Engineer: Let's begin with the surface the binder covers. The target is a tail assembly chaperone from Lactobacillales, and the binder is a 69-residue minibinder that lays three helices against it. Every structure and every outcome here is computed, not measured, so each statement about binding is a prediction read from models. These are the starting sequences.
Target: MSFNLTVGKKDIEIKFNYGLVFRLNKALETEQGADNGAGIVFSRLKSGDDSALHDIIKVISGKNTPDEAILNAVGEQAELLGEGDEGAGLDKLVNMMVEEIEKSGFFMRKLHIFKENVEKAKAQLKPAQKDEQAGLQAILDTLVNVH
Starting binder: QKDKKLDDEEYEAVKEILNFVVSLLKFYKKIGNIKKFRLMKSAFYYYKKQYGDQFPDIFKEGEKIIDSN

Computed backbone of the complex, before any changes:
Amino acid sequence: MSFNLTVGKKDIEIKFNYGLVFRLNKALETEQGADNGAGIVFSRLKSGDDSALHDIIKVISGKNTPDEAILNAVGEQAELLGEGDEGAGLDKLVNMMVEEIEKSGFFMRKLHIFKENVEKAKAQLKPAQKDEQAGLQAILDTLVNVH
Amino acid sequence: QKDKKLDDEEYEAVKEILNFVVSLLKFYKKIGNIKKFRLMKSAFYYYKKQYGDQFPDIFKEGEKIIDSN
Repeated sequence: MSFNLTVGKKDIEIKFNYGLVFRLNKALETEQGADNGAGIVFSRLKSGDDSALHDIIKVISGKNTPDEAILNAVGEQAELLGEGDEGAGLDKLVNMMVEEIEKSGFFMRKLHIFKENVEKAKAQLKPAQKDEQAGLQAILDTLVNVH
Repeated sequence: QKDKKLDDEEYEAVKEILNFVVSLLKFYKKIGNIKKFRLMKSAFYYYKKQYGDQFPDIFKEGEKIIDSN
């Protein structure tokens, strides 16, 4: 089930259909143009980076949406969800965004392929390469719900 | 030491992992998560040892993050 957010005078639907996943990848890719924006924003959310909310909402609402309207929308939704604890409300909003991503077969397909590549890389390490194993495992820990 | 040569599919997969690692280096440094930063640094230098000449711009970006305050 998707949810809505009011940004300025518009209600926007938070739903990770094919088009949004495509645009998110393109808009948030790294400087090297790796088409990895979806994976990056997911990892940021899973790591507790609430600024990823702004970046996702900007893609949904359009590049011409004022940043202040987006930040106000995030703050107002966090206040509503938190019922007097806006920090908890912000955590709820991050979790709702993660849940919408996890319901998206388009999004999760990209994450599954990446997760498999990291698992293969880790499996090639020797047992003595413990620091390297721990590094790749930390990546996999951000992907724990990716099957 | 022999450089490991990647085919086109392997190249794109490694590129994706490296960009992810560099992005997490940047994030964990920004928020001050020293433990996870060190874990990402270990992954970064593993890949640099394996593929250093094949992704010069990505490794340069990652080293800039690691060497900065």
What does the binder face?

Analyst: Mostly target helices, with loops at the edges. The greasy part of the target's surface includes Ile40, Phe114, Val118, Ala134, Leu136 and Ile139. Around it lie polar and charged groups: a loop from Thr30 to Asn36 that carries Glu31 and Asp35, then Arg44, Ser47 and Asp49, and an acidic pair, Asp131 and Glu132. In the starting model, binder helix 1 runs across the middle, with Phe20 against Ile40, Phe114 and Ile139. Helix 2 covers Ala134, Gly135 and the acidic pair, and helix 3 sits near Gln32.

Engineer: The first design changes helix 2 of the binder, where Tyr46 lies against the target's Leu125 and Glu132. Weaker or stronger: the binder with Y46R?

Analyst: Weaker, by prediction, so the starting binder stays the incumbent. Tyr46 rests its ring on Leu125 and Glu132. Arg46 can't be placed with confidence, so its own contacts are unknown. A likely reason is that the aromatic surface over Leu125 is lost, and that a positive charge near Glu132 doesn't make up for it.

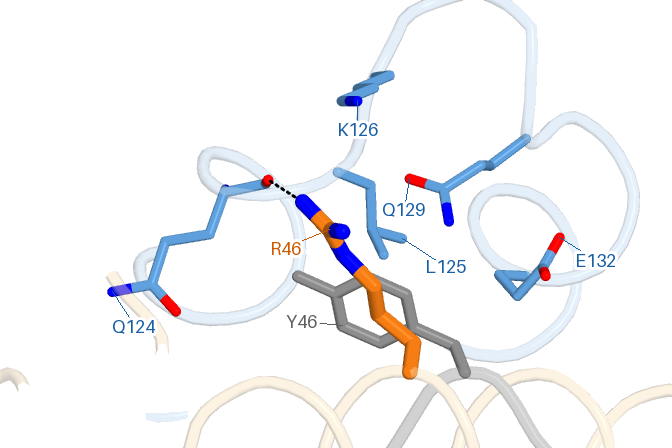
Close-up of Y46R, with the old side chain gray, the new one orange and the target's Leu125, Gln129 and Glu132 among the residues in blue. Throughout, dashed lines are the polar contacts of just the one model drawn; the discussion ignores those that don't recur across predictions.

Engineer: The next design carries three mutations: E16T and V21L on helix 1, and S42K on helix 2. Is complex formation with the target favoured or disfavoured by the set?

Analyst: Disfavoured, according to the models, and the incumbent is unchanged. Before the change, Glu16 lies on the target's Phe114, Val21 only grazes Ile139, and Ser42 sits against Asp131. None of the three replacements settles into a trustworthy position. Threonine is shorter than glutamate and may cover less of Phe114, but the mutations come together, so the loss can't be assigned to any one of them.

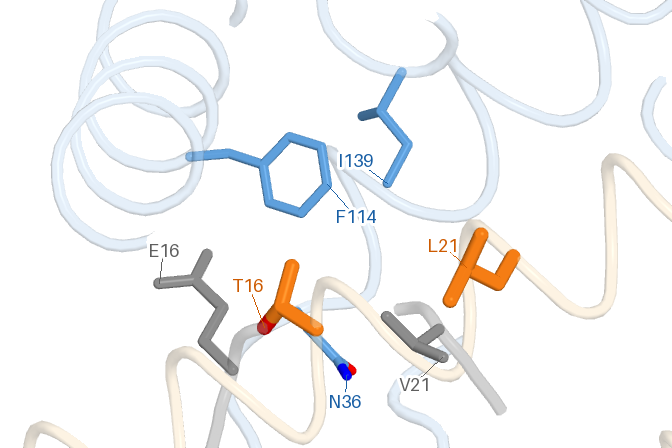
Close-up of E16T and V21L beside the target's Asn36, Phe114 and Ile139.

Engineer: Now a subtle one on helix 2. Evaluate the effect of L39I on the affinity of the binder for the target.

Analyst: Predicted affinity decreases, and the incumbent holds. Leu39 packs against the target's Ala134, while the model gives no dependable placement for Ile39. Both side chains are equally greasy, so shape is the probable difference: isoleucine branches closer to the backbone and may fit this small-residue surface less well.

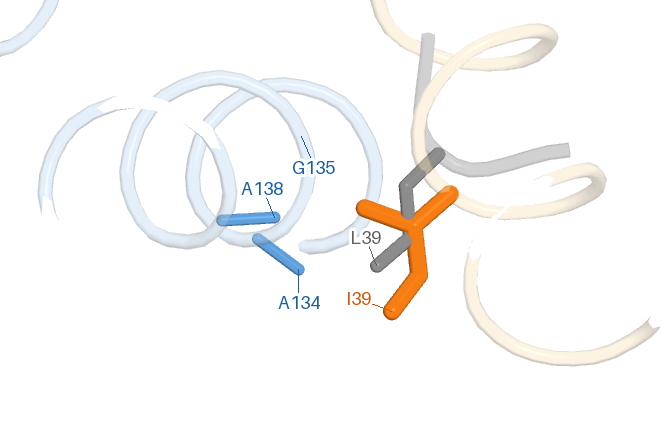
Close-up of L39I next to the target's Ala134, Gly135 and Ala138.

Engineer: Back to helix 1, where Lys15 points towards the target's 30s loop. Would you expect K15R to destabilise the binder–target complex?

Analyst: No, the complex is likely stabilised, and this design becomes the incumbent. Lys15 makes only glancing contact with Gln32 and Ala34, whereas Arg15 rests firmly on Ala34. Asn19 gives up its own contact with Ala34 in the process. The larger arginine head group probably covers the loop better, with the positive charge kept.

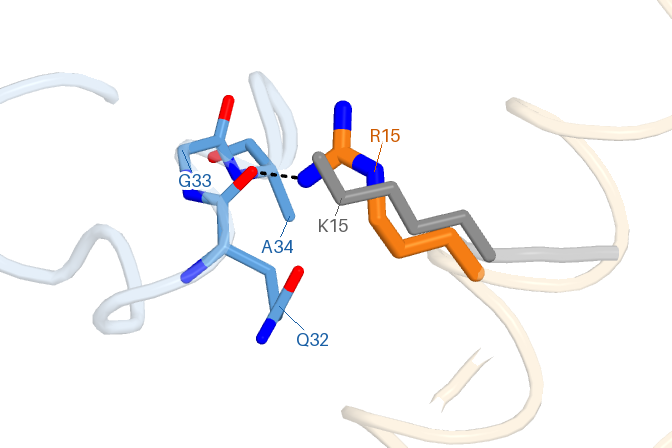
Close-up of K15R at the target's Gln32, Gly33 and Ala34.

Engineer: From that incumbent, a design combines R15K, Y28K and M40F. Does the combination raise, lower or preserve binding to the target?

Analyst: It lowers predicted binding by a large margin, so the incumbent keeps Arg15. The first mutation simply restores the starting lysine, which the previous comparison already predicts to be weaker. Tyr28 grazes Ser47, and Met40 packs on Gly135 and Ile139; none of the three new side chains is confidently placed. Phenylalanine may be too bulky beside Gly135, but Y28K and M40F are not separated here, so how they share the remaining loss is open.

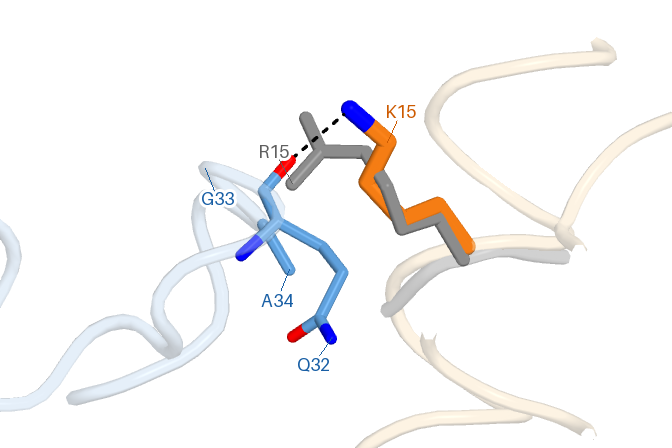
Close-up of R15K by the target's Gln32, Gly33 and Ala34.

Engineer: Asn19 sits one helical turn along from Arg15 and hydrogen-bonds to the target's Thr30. Should I prioritize N19D when choosing which binders to make?

Analyst: No, deprioritize it; binding is predicted to fall, and the incumbent remains. The contacts alone would not tell you so: Asp19 keeps the hydrogen bond and the packing on Thr30, and even adds contact with Ala34. Charge is the plausible reason, since the mutation puts a negative group beside a loop that already holds Glu31 and Asp35.

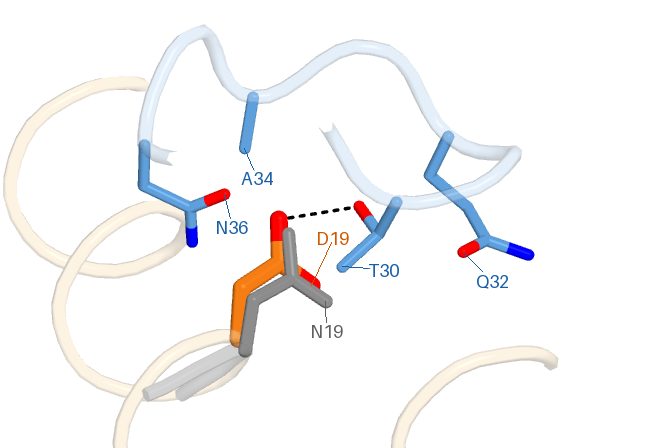
Close-up of N19D facing the target's Thr30, Gln32, Ala34 and Asn36.

Engineer: Val21 has only a light touch on the target's Ile139. Weaker or stronger: the binder with V21D?

Analyst: Much weaker, the models predict, and the incumbent stands. Asp21 has no reliable placement. Val21 makes so little contact that the interface doesn't account for a loss this large. A charge in a greasy setting is costly, and some of that cost may fall on the binder's own packing, though this is a guess.

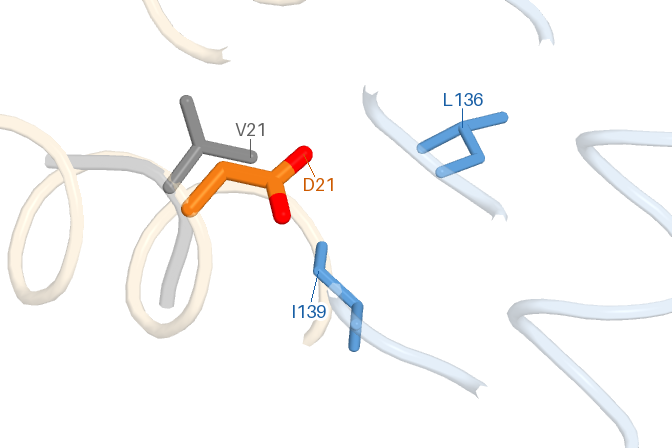
V21D laid onto the earlier design's pose, near the target's Leu136 and Ile139.

Engineer: Next is Ser42 on helix 2, this time by itself, against the target's Asp131. Is complex formation favoured or disfavoured by S42A?

Analyst: Disfavoured in the predictions, and the incumbent is kept. Ala42 still packs on Asp131, so the contact list shows no difference. What disappears is the hydroxyl, and a polar group probably suits an acidic neighbour better than a bare methyl does.

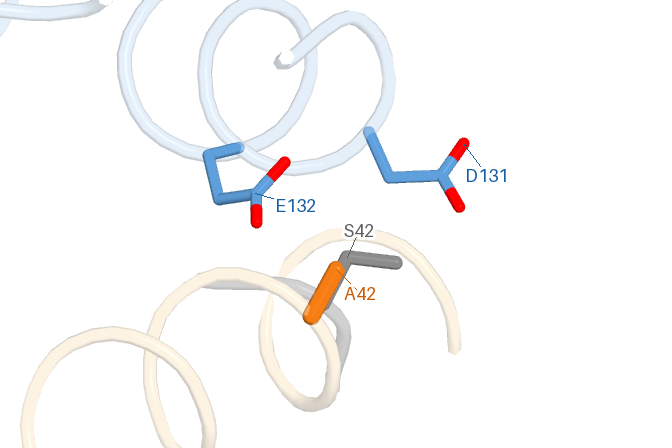
Close-up of S42A at the target's Asp131 and Glu132.

Engineer: Another triple: E16D and F27H on helix 1, with M40L on helix 2. Evaluate the effect of the set on the affinity of the binder for the target.

Analyst: Predicted affinity increases, and this design is the new incumbent. Asp16 is shorter than Glu16 and touches Asn36 and Phe114 more lightly. His27 keeps Asp49 but leaves Ser47 and Gly48. Leu40 keeps Ile139 but leaves Gly135. Nearby, Asn19 gains Ala34 and Ser23 gains Ile40. A polar ring may suit Asp49 better than phenylalanine does, but with three mutations at once, none can be given the credit.

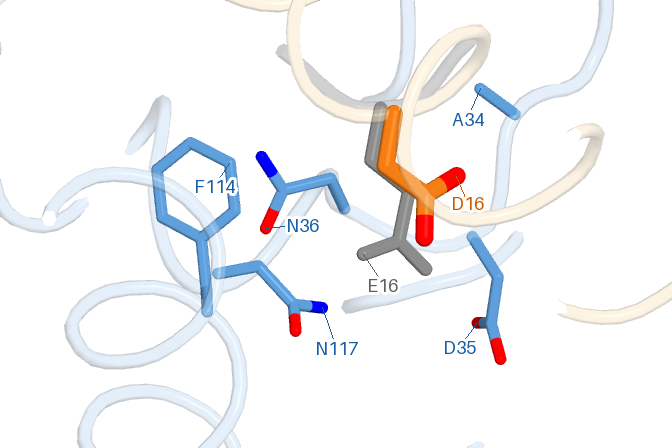
Close-up of E16D around the target's Ala34, Asp35, Asn36, Phe114 and Asn117.

Engineer: Tyr47 on helix 2 lightly contacts the target's Ala121 and Leu136. Would you expect Y47R to destabilise the binder–target complex?

Analyst: Yes, the complex is likely destabilised, and severely, so the incumbent is unchanged. Arg47 finds no confident position. The neighbours, Ala121 and Leu136, are both nonpolar and offer nothing to pair with a positive charge, which is the probable problem.

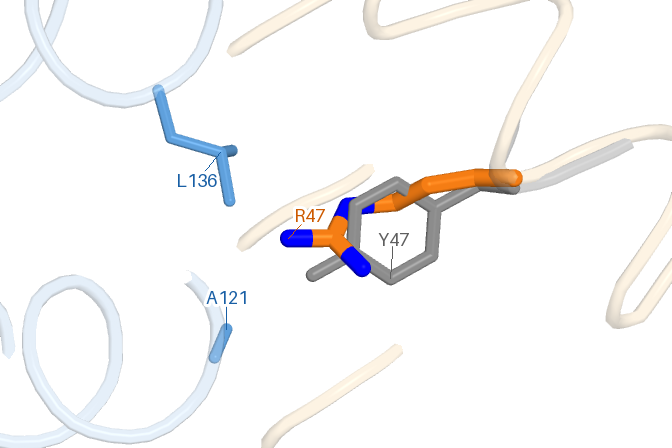
Y47R laid onto the earlier design's pose, beside the target's Ala121 and Leu136.

Engineer: At the same position, a design removes only the hydroxyl and keeps the ring. Indicate whether Y47F raises, lowers or preserves binding to the target.

Analyst: It preserves it, as far as the models can tell, and the incumbent is retained. Phe47 packs on Leu136 a little more firmly than Tyr47 does, with no predicted gain overall. The hydroxyl therefore seems dispensable here.

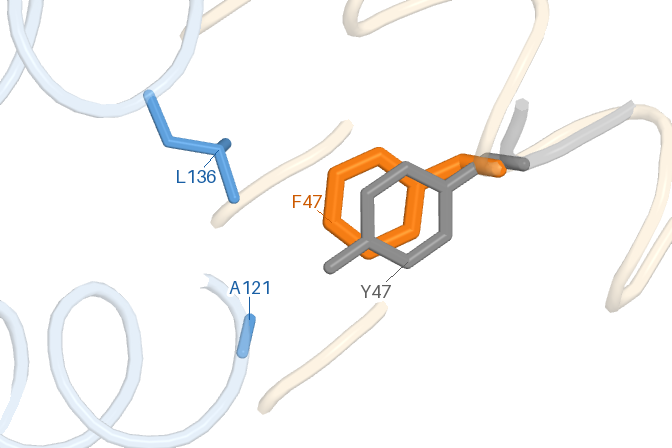
Close-up of Y47F with the target's Ala121 and Leu136.

Engineer: And a small side chain there? Should I prioritize Y47T when choosing which binders to make?

Analyst: No, deprioritize it; predicted binding falls steeply, and the incumbent stays. Thr47 isn't confidently placed. Set beside Y47F, this suggests that the ring's bulk matters: phenylalanine supplies it, and neither threonine nor arginine does.

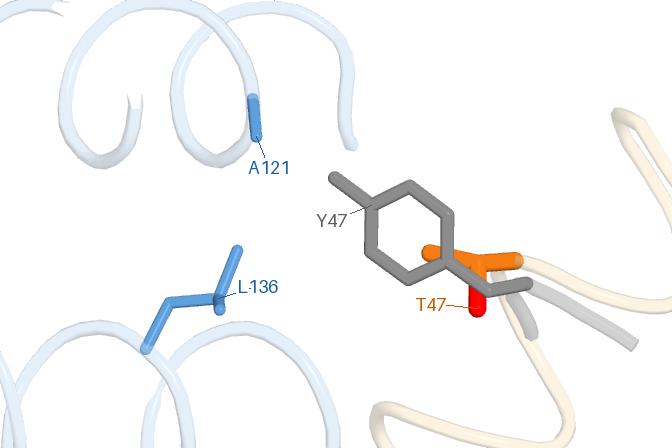
Close-up of Y47T with the target's Ala121 and Leu136.

Engineer: Now the centre of helix 1, where Phe20 meets the target's Asn36, Gly39, Ile40, Phe114 and Ile139. Weaker or stronger: the binder with F20V?

Analyst: Much stronger, by prediction, and it becomes the incumbent. Val20 gives up Asn36 and Gly39 but keeps the greasy trio of Ile40, Phe114 and Ile139. Its neighbours shift: Arg15 gains Gly33, Asn19 trades Thr30 for Ile40, and Ser23 trades Ile40 for Arg44. The likely explanation is size, with a smaller greasy side chain letting the helix settle better against the target.

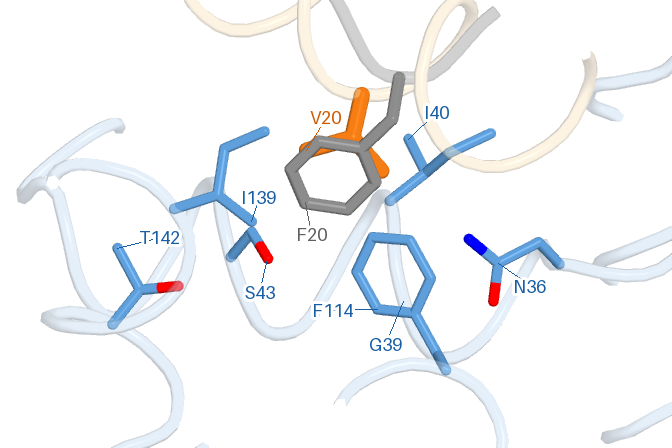
Close-up of F20V among the target's Ile40, Phe114, Ile139 and neighbouring residues.

Engineer: Tyr28, near the end of helix 1, hydrogen-bonds to the target's Ser47. Is complex formation favoured or disfavoured by Y28H?

Analyst: Neither; formation is predicted to be about the same, so the incumbent isn't replaced. His28 loses the hydrogen bond and only brushes Ser47. That bond apparently contributes little, perhaps because another polar ring serves well enough at this edge.

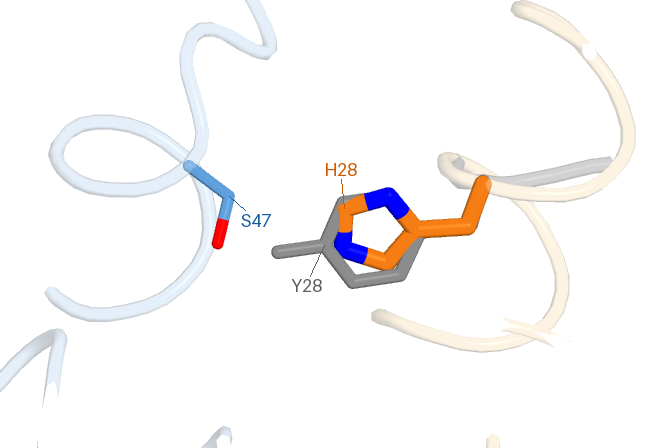
Close-up of Y28H at the target's Ser47.

Engineer: Ser23 packs on the target's Arg44, which suggests a charge pairing. Evaluate the effect of S23E on the affinity of the binder for the target.

Analyst: Predicted affinity decreases sharply, and the incumbent holds. Glu23 does form a salt bridge with Arg44. Around it, though, Val20 loses Ile139, Leu24 loses Arg44, and Tyr28 loses its hydrogen bond to Ser47. The bulkier glutamate probably disturbs the neighbouring packing, and one salt bridge doesn't repay that.

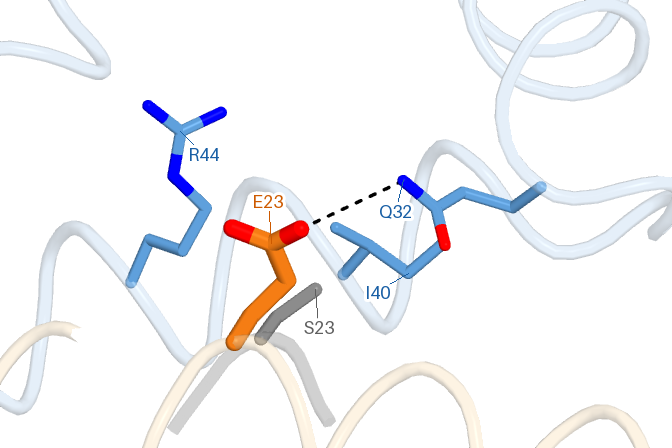
Close-up of S23E near the target's Gln32, Ile40 and Arg44.

Engineer: Glu12 is at the start of helix 1 and has no steady contact with the target. Would you expect E12K to destabilise the complex?

Analyst: No, complex stability likely stays the same, and the incumbent is unchanged. Lys12 has no steady contact either. Even a full reversal of charge seems to matter little this far from the target.

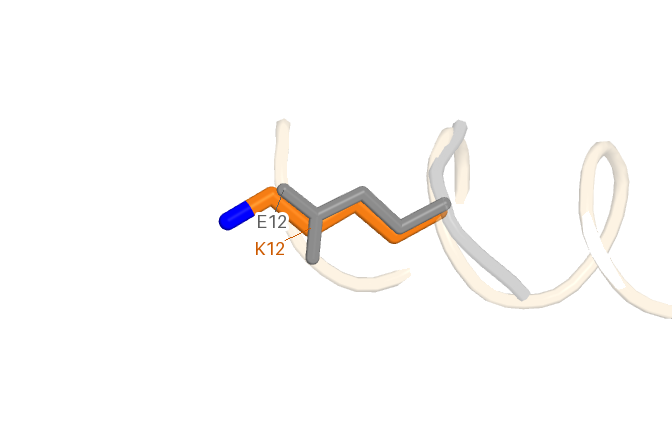
Close-up of E12K, where no target residue is close enough to be drawn.

Engineer: One more triple: R15I and V20S on helix 1, and Y47A on helix 2. Does the set raise, lower or preserve binding to the target?

Analyst: It lowers predicted binding drastically, and the incumbent stays. Arg15 hydrogen-bonds through its side chain to the backbone of Gln32 and packs on Gly33 and Ala34; Ile15 merely skims Ala34. Ser20 gains a hydrogen bond to Asn36 and keeps Phe114, but loses Ile40 and Ile139. Ala47 has no steady contact. Asn19 returns to Thr30, while Ser23 and Leu24 lose Arg44. Lost charge and lost greasy surface both fit the result, but the shares can't be separated.

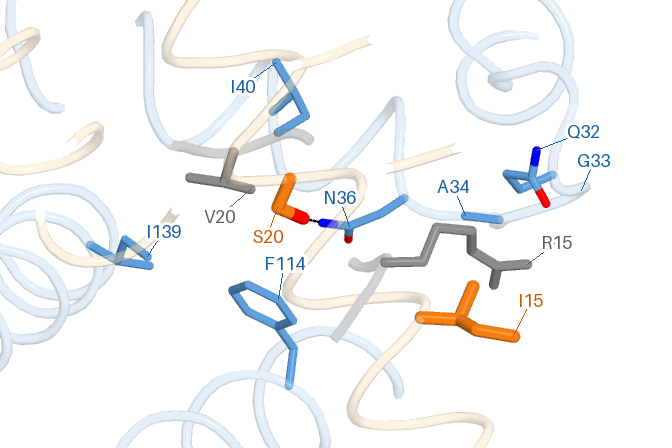
Close-up of V20S and R15I around the target's Gln32, Ala34, Asn36, Ile40, Phe114 and Ile139.

Engineer: Which design is the best overall, then?

Analyst: The one that introduced F20V. It also carries K15R, E16D, F27H and M40L, and it is predicted to bind far better than the start.
Final binder: QKDKKLDDEEYEAVRDILNVVVSLLKHYKKIGNIKKFRLLKSAFYYYKKQYGDQFPDIFKEGEKIIDSN

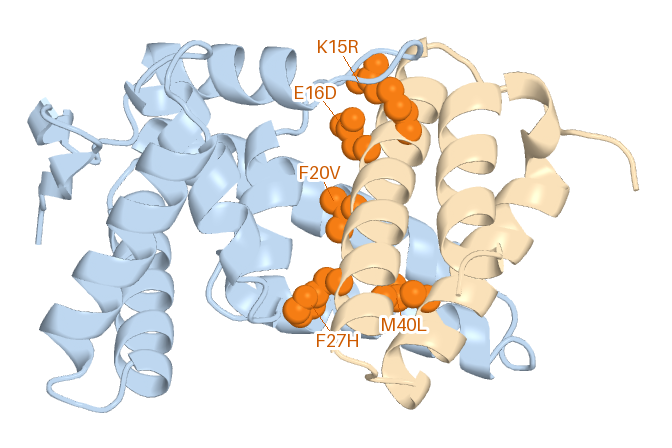
The whole final complex, with the target pale blue, the binder pale orange and the side chains that differ from the start shown as orange spheres.

Engineer: What does this target want from a binder?

Analyst: The predictions favor a compact greasy side chain at the centre of helix 1. Valine at position 20 meets Ile40, Phe114 and Ile139 and is preferred to phenylalanine; serine there appears only in a failing set. Position 15 favors arginine over lysine, reaching the loop at Gln32, Gly33 and Ala34. At position 19, keep the neutral asparagine, because aspartate adds charge near an acidic loop. At position 23, keep serine small, even though Arg44 invites an acid.

On helix 2, position 47 needs an aromatic ring, with or without the hydroxyl. Tyr46 is favored over arginine beside Leu125 and Glu132, and Leu39 over isoleucine on Ala134. Ser42 is favored over alanine near Asp131; lysine there is untested alone.

Some doubts remain. Asp16, His27 and Leu40 arrive together, so their separate worth is unknown. Position 28 tolerates histidine, while lysine there is seen only in a failing set. Position 12 looks free to vary. Above all, avoid placing charge at positions 21 and 47, and don't trade good packing for a single new polar contact.